Researcher: The target is a bacterial acyltransferase, and this site poses a mixed chemical problem: exposed aromatic rings lie among positively charged side chains, mostly on loops. How does a 63-residue minibinder cover greasy surface while accommodating those charges?

The target sequence is MVQTGKKPKWGLNVFRPLRNGFVRAKWLYYTKFWGMDIDPTASFSLSVRFDKTNPKGLHIGAETYVAFEAAILTHDLTRGLYLHTRIGKRCFIGARSIILPGVEIGDECVIGSGSVVTKSVPPRSLVAGNPAKIIRSDIKIISRYGRMAEGSGHPPTAEFKEVVRPSDGSERVR

The starting binder is MLTLEEVRKRNLDYYVTEKDGYYIIELRNRETGEVVYTFKFDADDPDEFILFMDLIELLEKAR

The two are predicted to dock like this:
């Protein structure tokens, strides 16, 4: 780490070990009390909104980061469905984004901040917007938490692929 | 110590750039444009990435 100028004096630096402890406690709460499937190497902001109505439908893969105020939904009240929403490994889920019920996000994806993801996302995609669209395909993730190599990938050459998911999560999580 | 109250009282907004493997956050006075604080985070260090995201979260609450 190379630091220029004064070391920052802000509350996060003072509370870093405590903040990390709270994230670990929240992980235990989500996984042990609610039964959510969150890889222990995943991390997230304390302000994330994980759907507790259908907690067994929530799946987060290894080394993925979920940024502040992002919402991951696993139930669809309009249709009365309890679905599996899956996020792969080494993804970045951008701040204030919303992942709709039943969406599958492939490995090594980057979801732009403020995005509303309504359809499943192939691996190695950068998506953004409301509704989210693929901005780049075949991106290169170079470290955990979805860090993308600058300029990697190419504009999509095919339309956004929708992964058809039968309601195998059914109205009840088994 | 930088706090949410100080950010609001001093009328600061933040600007993010990525350069040379670092995320850089500048806090500028909205009226004068003066850079009051600069924070630099190694983009390749996962622990620094989390601190960078935490600082952004704090600054977004001040907006």
């Amino acid at each position: 780490m190379v630091q220029t100028g004064k070391k920052p004096k802000w509350g996060l630096n003072v509370f870093r070990p405590l903040r990390n402890g709270f994230v670990r406690a929240k992980w235990l709460y989500y996984t042990k009390f609610w039964g959510m499937d969150i890889d222990p190497t995943a991390s997230f902001s304390l302000s994330v909104r994980f759907d507790k109505t259908n907690p067994k439908g929530l799946h987060i893969g290894a080394e993925t980061y979920v940024a502040f105020e992002a919402a991951i939904l696993t139930h669809d009240l309009t249709r009365g469905l309890y679905l599996h929403t899956r996020i792969g490994k080494r993804c970045f889920i951008g701040a204030r984004s919303i992942i709709l019920p039943g969406v599958e996000i492939g490995d090594e994806c980057v979801i732009g901040s403020g995005s509303v993801v309504t359809k499943s996302v192939p691996p190695r995609s950068l998506v953004a917007g409301n509704p989210a669209k693929i901005i780049r395909s075949d991106i290169k993730i170079i470290s955990r938490y979805g860090r993308m190599a600058e300029g990697s990938g190419h504009p999509p050459t095919a339309e956004f692929k929708e992964v058809v998911r039968p309601s195998d999560g059914s109205e009840r999580v088994r | 110590m930088l706090t949410l109250e100080e950010v609001r009282k001093r009328n600061l907004d933040y600007y993010v750039t990525e350069k040379d493997g670092y995320y850089i956050i500048e806090l500028r006075n909205r009226e004068t444009g003066e850079v009051v604080y600069t924070f630099k985070f190694d983009a390749d260090d996962p622990d620094e990435f989390i601190l960078f995201m935490d600082l952004i979260e704090l600054l977004e609450k001040a907006r």

Modeller: The structures and outcomes here are all computed, not measured. At the start, the binder's second helix lies against target Tyr65, Phe68, Phe92 and Tyr145, while acidic binder residues pair with target Arg16, Arg19, Arg96 and Arg147. Each mutant is compared with the reference, the best design up to that point.

Researcher: How does M1V with F49Y look for binding?

Modeller: Poor: predicted binding deteriorates sharply, and the mutant cannot be placed reliably. In the reference, binder Met1 touches target Trp10, and Phe49, in the second helix, nestles against target Tyr65, Phe92 and Tyr145. An added hydroxyl may be hard to bury there, though either mutation could be responsible.

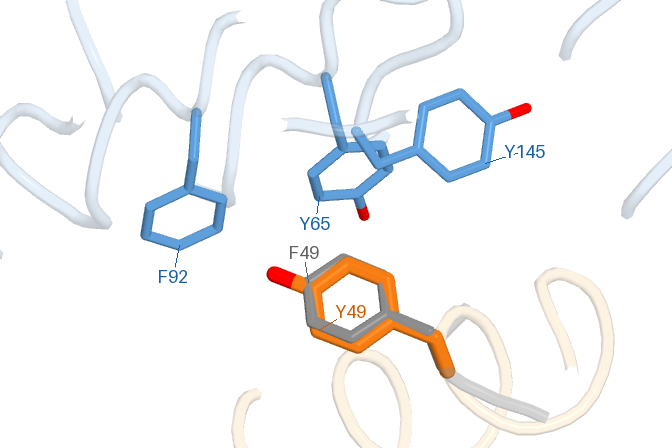
F49Y is laid onto the earlier pose beside target Tyr65, Phe92 and Tyr145, with the old side chain gray, the new one orange and target residues blue. Here and below, any dashes link polar atoms that lie close in one sampled model; the text follows the consensus of the predictions, so the two can differ.

Researcher: Compared with the reference, does D20K with I50P improve binding?

Modeller: Yes, predicted binding improves, and this becomes the reference. In a binder loop, Lys20 forms a backbone hydrogen bond to target Glu150, where Asp20 had no lasting contact. Pro50 keeps isoleucine's contacts with target Tyr65 and Tyr145 and adds Arg19. The binder moves, and its Asp45 pairs with target Arg16. Proline can suit a helix's first turn and stack against aromatic rings, but neither mutation can be credited alone.

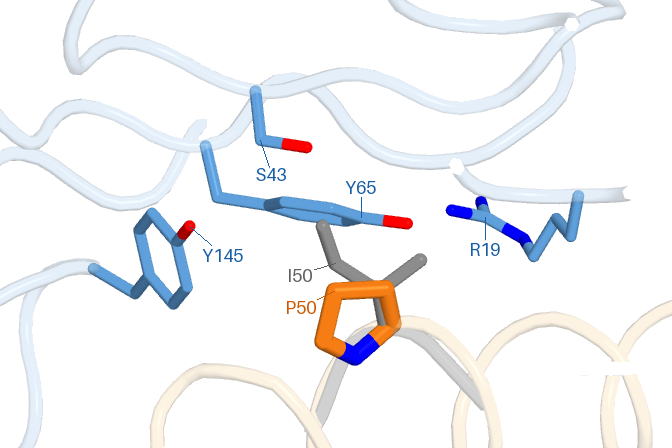
I50P is shown with the old binder laid onto the new pose, near target Arg19, Ser43, Tyr65 and Tyr145.

Researcher: Does E31V with E57Y sacrifice binding strength?

Modeller: Yes, a great deal of predicted strength is lost, and no dependable pose emerges. Binder Glu31 sits in a loop clear of the target, but Glu57, on the second helix, hydrogen-bonds to target Ser47 and leans on Phe68. Tyrosine may be too bulky for that polar spot.

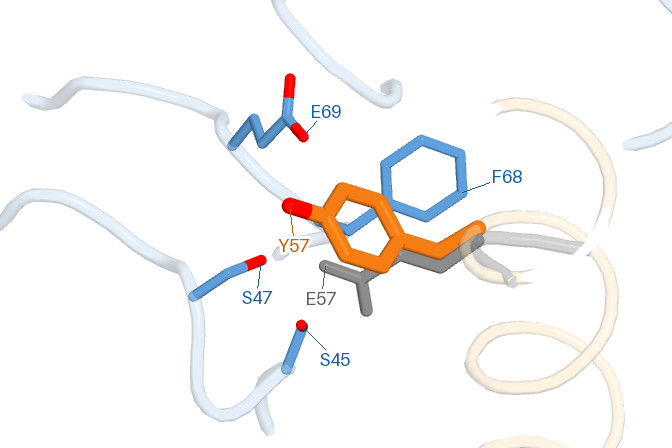
E57Y is laid onto the earlier pose beside target Ser45, Ser47, Phe68 and Glu69.

Researcher: What do L51S and L55Q together do for binding?

Modeller: Predicted binding falls steeply, and the placement becomes uncertain. Binder Leu51 rests against target Arg16 and Arg19, while Leu55 has no persistent contact in the reference. Making both polar plausibly removes cover for the arginines' hydrocarbon stems and weakens the helix's own packing.

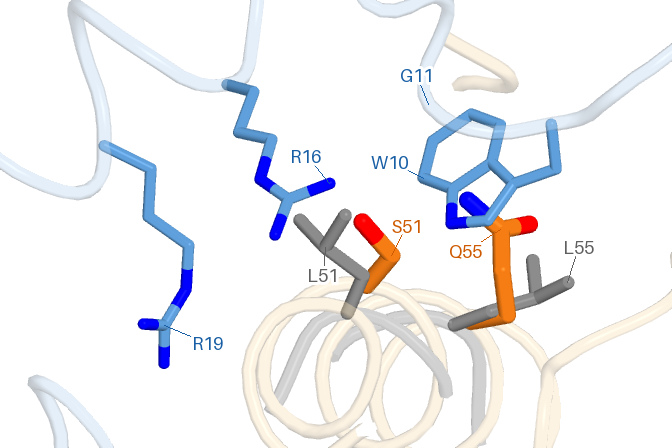
L51S and L55Q are laid onto the earlier pose near target Trp10, Gly11, Arg16 and Arg19.

Researcher: Is L55D with L58F an improvement on the reference?

Modeller: No, predicted binding declines greatly, with no trustworthy pose. Neither binder leucine consistently touches the target, so the contacts do not explain it. A charge and a larger ring might disturb how the second helix fits the rest of the binder.

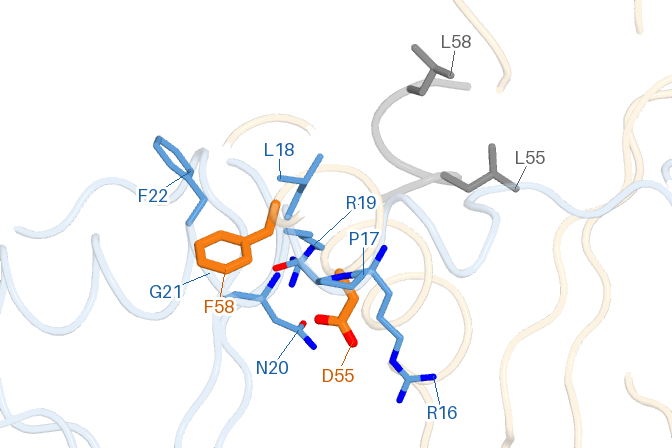
L55D and L58F are laid onto the earlier pose near the target stretch from Arg16 to Phe22.

Researcher: Does F52S with L55I cost binding strength?

Modeller: Yes, the predicted cost is large, and again the binder has no settled position. Its Phe52 touches target Thr157, and serine would remove that ring from the second helix. This seems the more drastic change, although the mild swap at 55 is not tested separately.

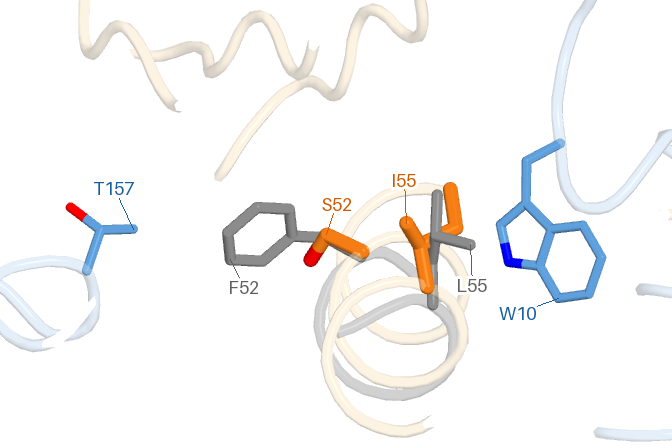
F52S and L55I are laid onto the earlier pose near target Trp10 and Thr157.

Researcher: How does binding look with E31A and M53Y?

Modeller: Poor: it is predicted to be far weaker. Binder position 31 stays off the target. Met53, mid-helix, fits among target Tyr65, Phe68 and Phe92. Tyr53 appears in a different pose, touching target Phe92, Val110 and Met148 and hydrogen-bonding to the Gly146 backbone. The original cluster may accommodate a flexible chain better than a rigid ring.

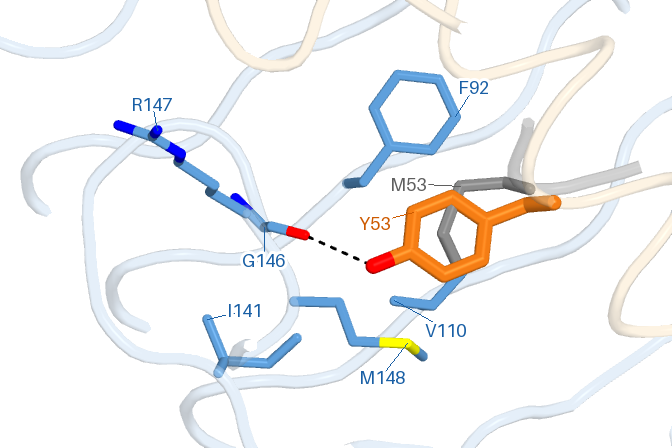
M53Y is shown with the old binder laid onto the new pose, near target Phe92, Val110, Gly146 and Met148.

Researcher: Does T17W with L55F bind better than the reference?

Modeller: No, predicted binding is on a par, so the reference stays. Trp17, on the binder's first strand, reaches target Pro166, and binder Glu60 picks up target Phe160, without evident benefit. Phe55 has no regular contact, like the leucine before it, so a large hydrophobic residue seems tolerable there.

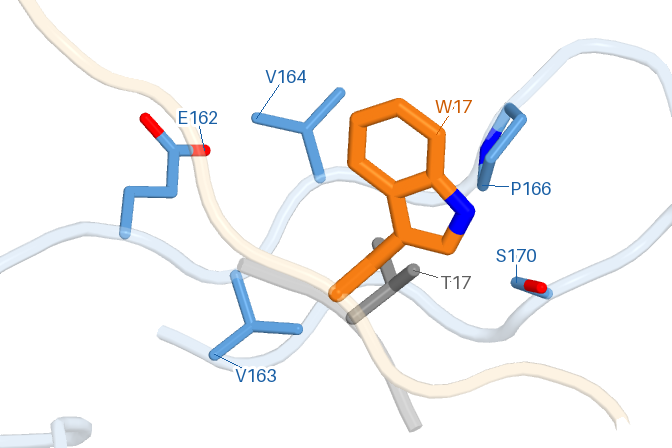
T17W is shown near target Glu162, Val163, Val164 and Pro166.

Researcher: Is binding strength sacrificed by L4P with R10K?

Modeller: No, predicted strength improves, making this the new reference. Both positions lie in the binder's first helix, without lasting target contact before or after. The binder resettles, its Glu60 meeting target Phe160 and its Arg63 moving away from the similarly charged target Lys161, while Pro50 loses target Tyr145. Any benefit appears indirect, and the contacts do not say which mutation supplies it.

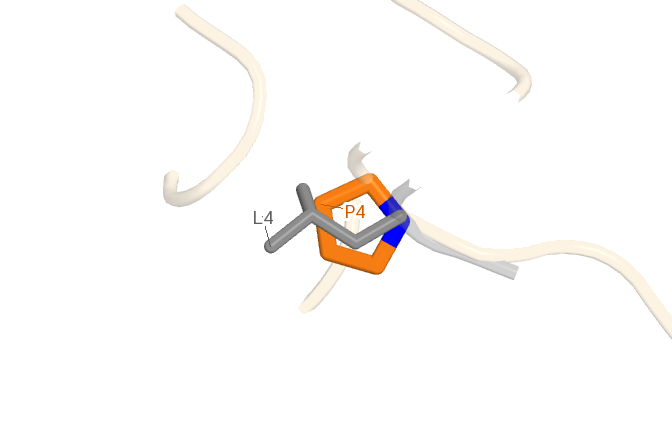
L4P is shown with no target residue close enough to draw.

Researcher: How does E57K look for binding?

Modeller: Poor: predicted binding deteriorates severely, leaving no credible pose. Binder Glu57 hydrogen-bonds to target Ser45 and Ser47 and touches Phe68. Target Glu69 is nearby, so reversing the charge might seem attractive, but lysine cannot accept hydrogen bonds from the serines. Together with the tyrosine mutant, this single mutation suggests that the carboxylate's fit outweighs the repulsion.

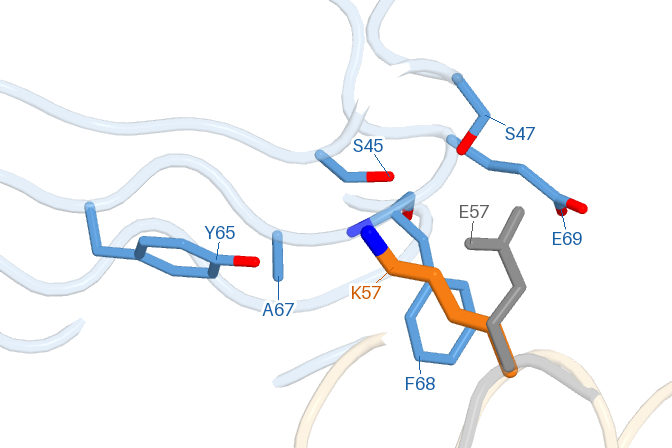
E57K is laid onto the earlier pose beside target Ser45, Ser47, Phe68 and Glu69.

Researcher: Against the reference, does G21Y with D54Y improve binding?

Modeller: No, predicted binding drops a long way. Tyr54, on the binder's second helix, still touches target Arg19 but cannot make aspartate's salt bridge. Tyr21, replacing a loop glycine, only grazes target Arg147. The binder is displaced, and its Glu18 loses the salt bridge to target Arg147. Lost charge pairing is a plausible cause, with either mutation contributing.

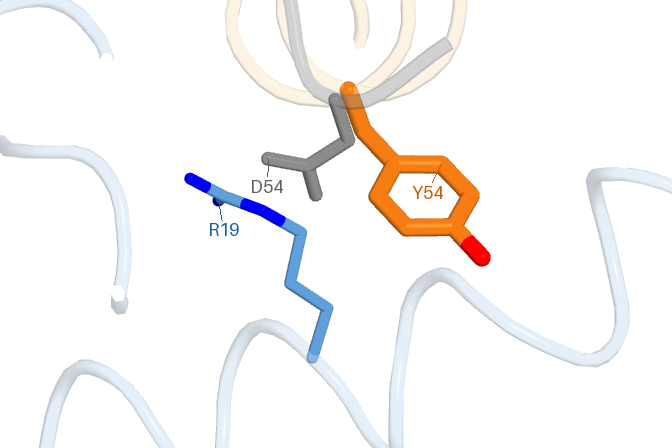
D54Y is shown beside target Arg19.

Researcher: Does T17I give up any binding strength?

Modeller: No, predicted strength is about the same, and the reference is kept. Binder Thr17 skims target Glu162, whereas isoleucine skims Val163, and binder Glu18 loses its salt bridge to target Arg147. As with tryptophan, this strand position seems peripheral, and that bridge alone is apparently not decisive.

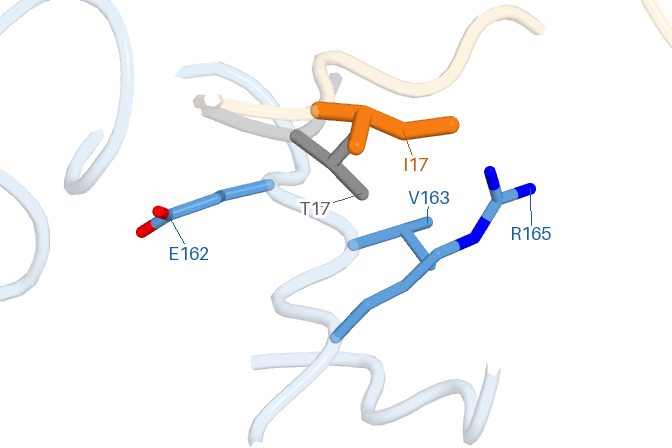
T17I is shown near target Glu162, Val163 and Arg165.

Researcher: What is the outlook for T38A with P50E?

Modeller: Poor, with a large predicted loss of binding. Ala38, on the binder's third strand, makes a backbone hydrogen bond with target Gly5. Glu50 adds a salt bridge to target Arg19 and hydrogen bonds to Ser43 and Tyr145. Yet the binder slides, breaking hydrogen bonds from its Lys20, Asp44 and Pro46 to target Glu150, Ser143 and Tyr145, respectively. The local gains seem not to repay those losses.

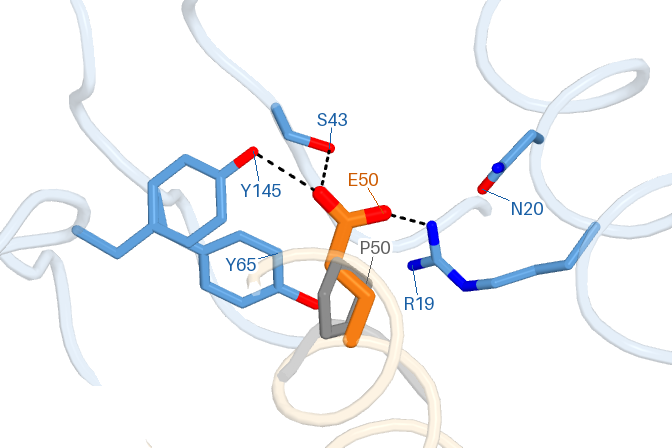
P50E is shown among target Arg19, Ser43, Tyr65 and Tyr145.

Researcher: Does F41I improve on the reference?

Modeller: No, predicted binding declines. On the binder's third strand, both phenylalanine and isoleucine touch target Leu12, and binder Leu51 and Leu55 now reach it too. The contacts do not account for the decline; perhaps the ring fills the space between strand and helix better.

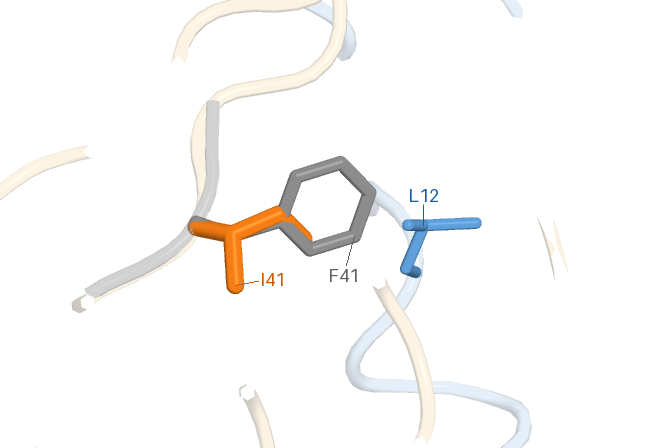
F41I is shown beside target Leu12.

Researcher: Does V36E with P50I sacrifice strength?

Modeller: Yes, heavily, in the prediction. Glu36, on the binder's third strand, loses valine's faint contact with target Gly5. The restored Ile50 touches target Arg19, Tyr65 and Tyr145, but the binder repositions and its Glu18 and Lys20 let go of target Glu150. Both replacements of Pro50 lose that Lys20 bond, suggesting proline helps set the pose, though each comes with another mutation.

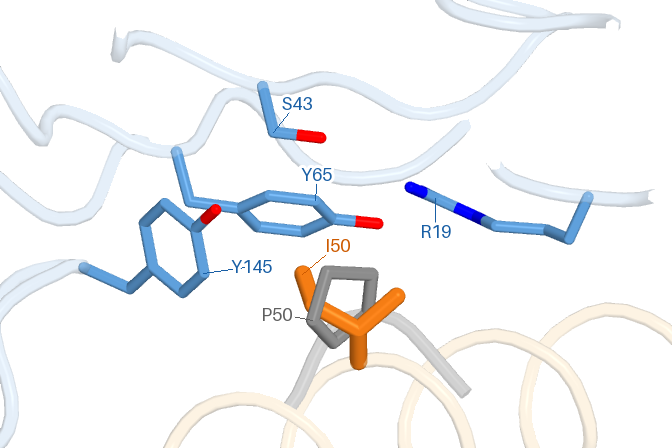
P50I is shown among target Arg19, Ser43, Tyr65 and Tyr145.

Researcher: How does V16N with T17Y look for binding?

Modeller: Poor: predicted binding worsens greatly. Val16, on the binder's first strand, touches target Phe160 and shares a backbone hydrogen bond with Glu162. Neither Asn16 nor Tyr17 holds a target contact, and the binder's position changes. Since 17 tolerates other large residues, the likelier cause is asparagine, which is polar and less suited to strands.

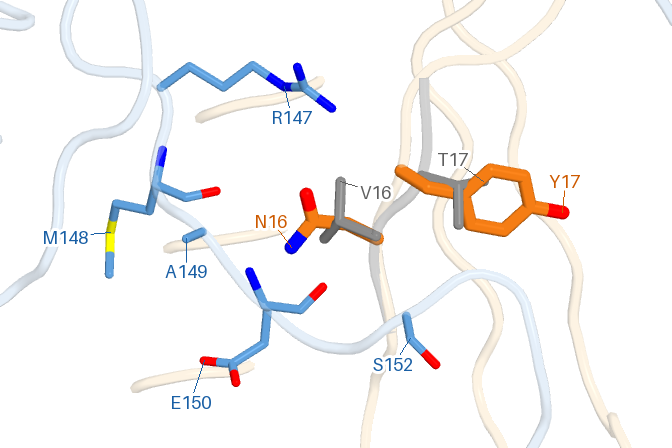
V16N and T17Y are shown with the old binder laid onto the new pose, near target Arg147, Met148 and Glu150.

Researcher: Does Y37F bind better than the reference?

Modeller: Yes, predicted binding improves, and it takes over as the reference. This third-strand residue is marginal either way: tyrosine brushes target Gly5, and phenylalanine brushes Lys6 and Lys7. As the pose adjusts, binder Tyr23 meets target Pro156 and Pro50 regains target Tyr145, while Tyr14 loses target Phe160 and Glu57 loses its bond to target Ser45. Removing the hydroxyl probably acts through the overall fit.

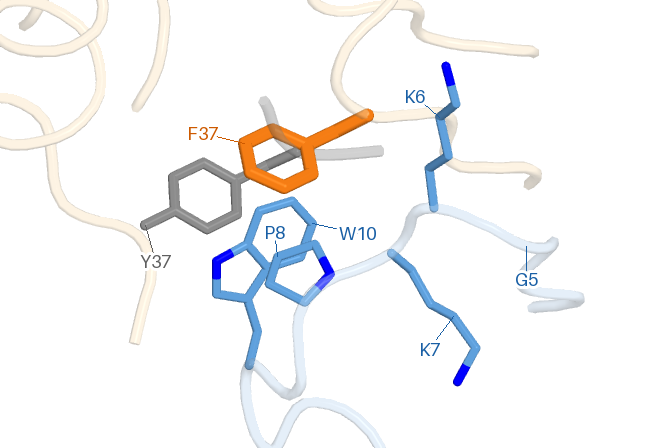
Y37F is shown near target Gly5, Lys6, Lys7, Pro8 and Trp10.

Researcher: Does G21H sacrifice binding strength?

Modeller: Yes, some predicted strength is lost. His21 only just reaches target Arg147. The binder shifts so that its Lys19 and Lys20 make backbone hydrogen bonds to that arginine, but Glu18 leaves target Glu150 and Tyr23 leaves target Pro156. The tyrosine mutant also loses ground, so this loop may need glycine's small size or flexibility.

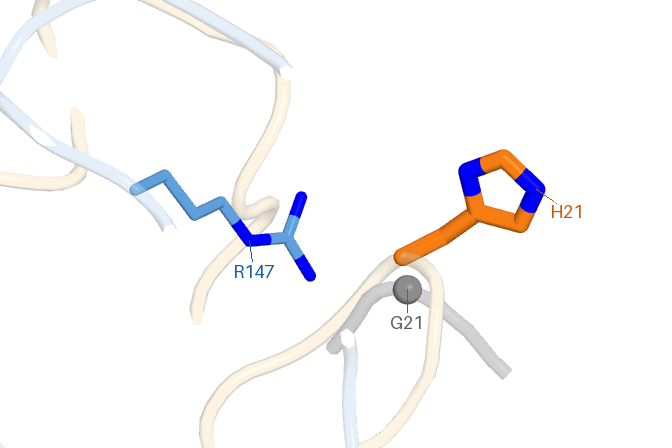
G21H is shown beside target Arg147.

Researcher: Which design comes out best overall?

Modeller: The one carrying L4P, R10K, D20K, Y37F and I50P. It is predicted to bind far better than the start, with a confidently modelled interface.

Its sequence is MLTPEEVRKKNLDYYVTEKKGYYIIELRNRETGEVVFTFKFDADDPDEFPLFMDLIELLEKAR

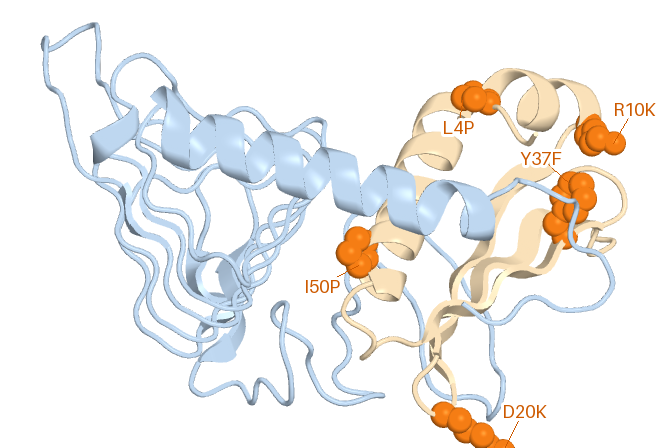
The final complex shows the target in pale blue and the binder in pale orange, with side chains that differ from the start as orange spheres.

Researcher: So what does this target want from a binder?

Modeller: The predictions favor a hydrophobic helix face against target Tyr65, Phe68, Phe92 and Tyr145, supplied by binder Phe49, compact Pro50, flexible Met53 and Ile56. Beside it, binder Leu51 covers target Arg16 and Arg19, and Phe52 meets target Pro156.

Around that patch, they favor carboxylates: binder Asp45 and Asp47 for target Arg16, Asp54 for target Arg19, Glu18 and Asp44 for target Arg147, and Glu57 for target Ser47. Single mutations give the clearest support to binder Glu57, Phe37, Phe41 and Gly21. Preferences drawn from paired mutations are less certain, and several of these contacts are never tested.

The predictions argue against lysine or tyrosine at binder position 57, bulk at 21, tyrosine at 49, 53 or 54, and polar replacements at 16, 51, 52 or 55. New local contacts tend not to pay when they pull the binder away from those it already has.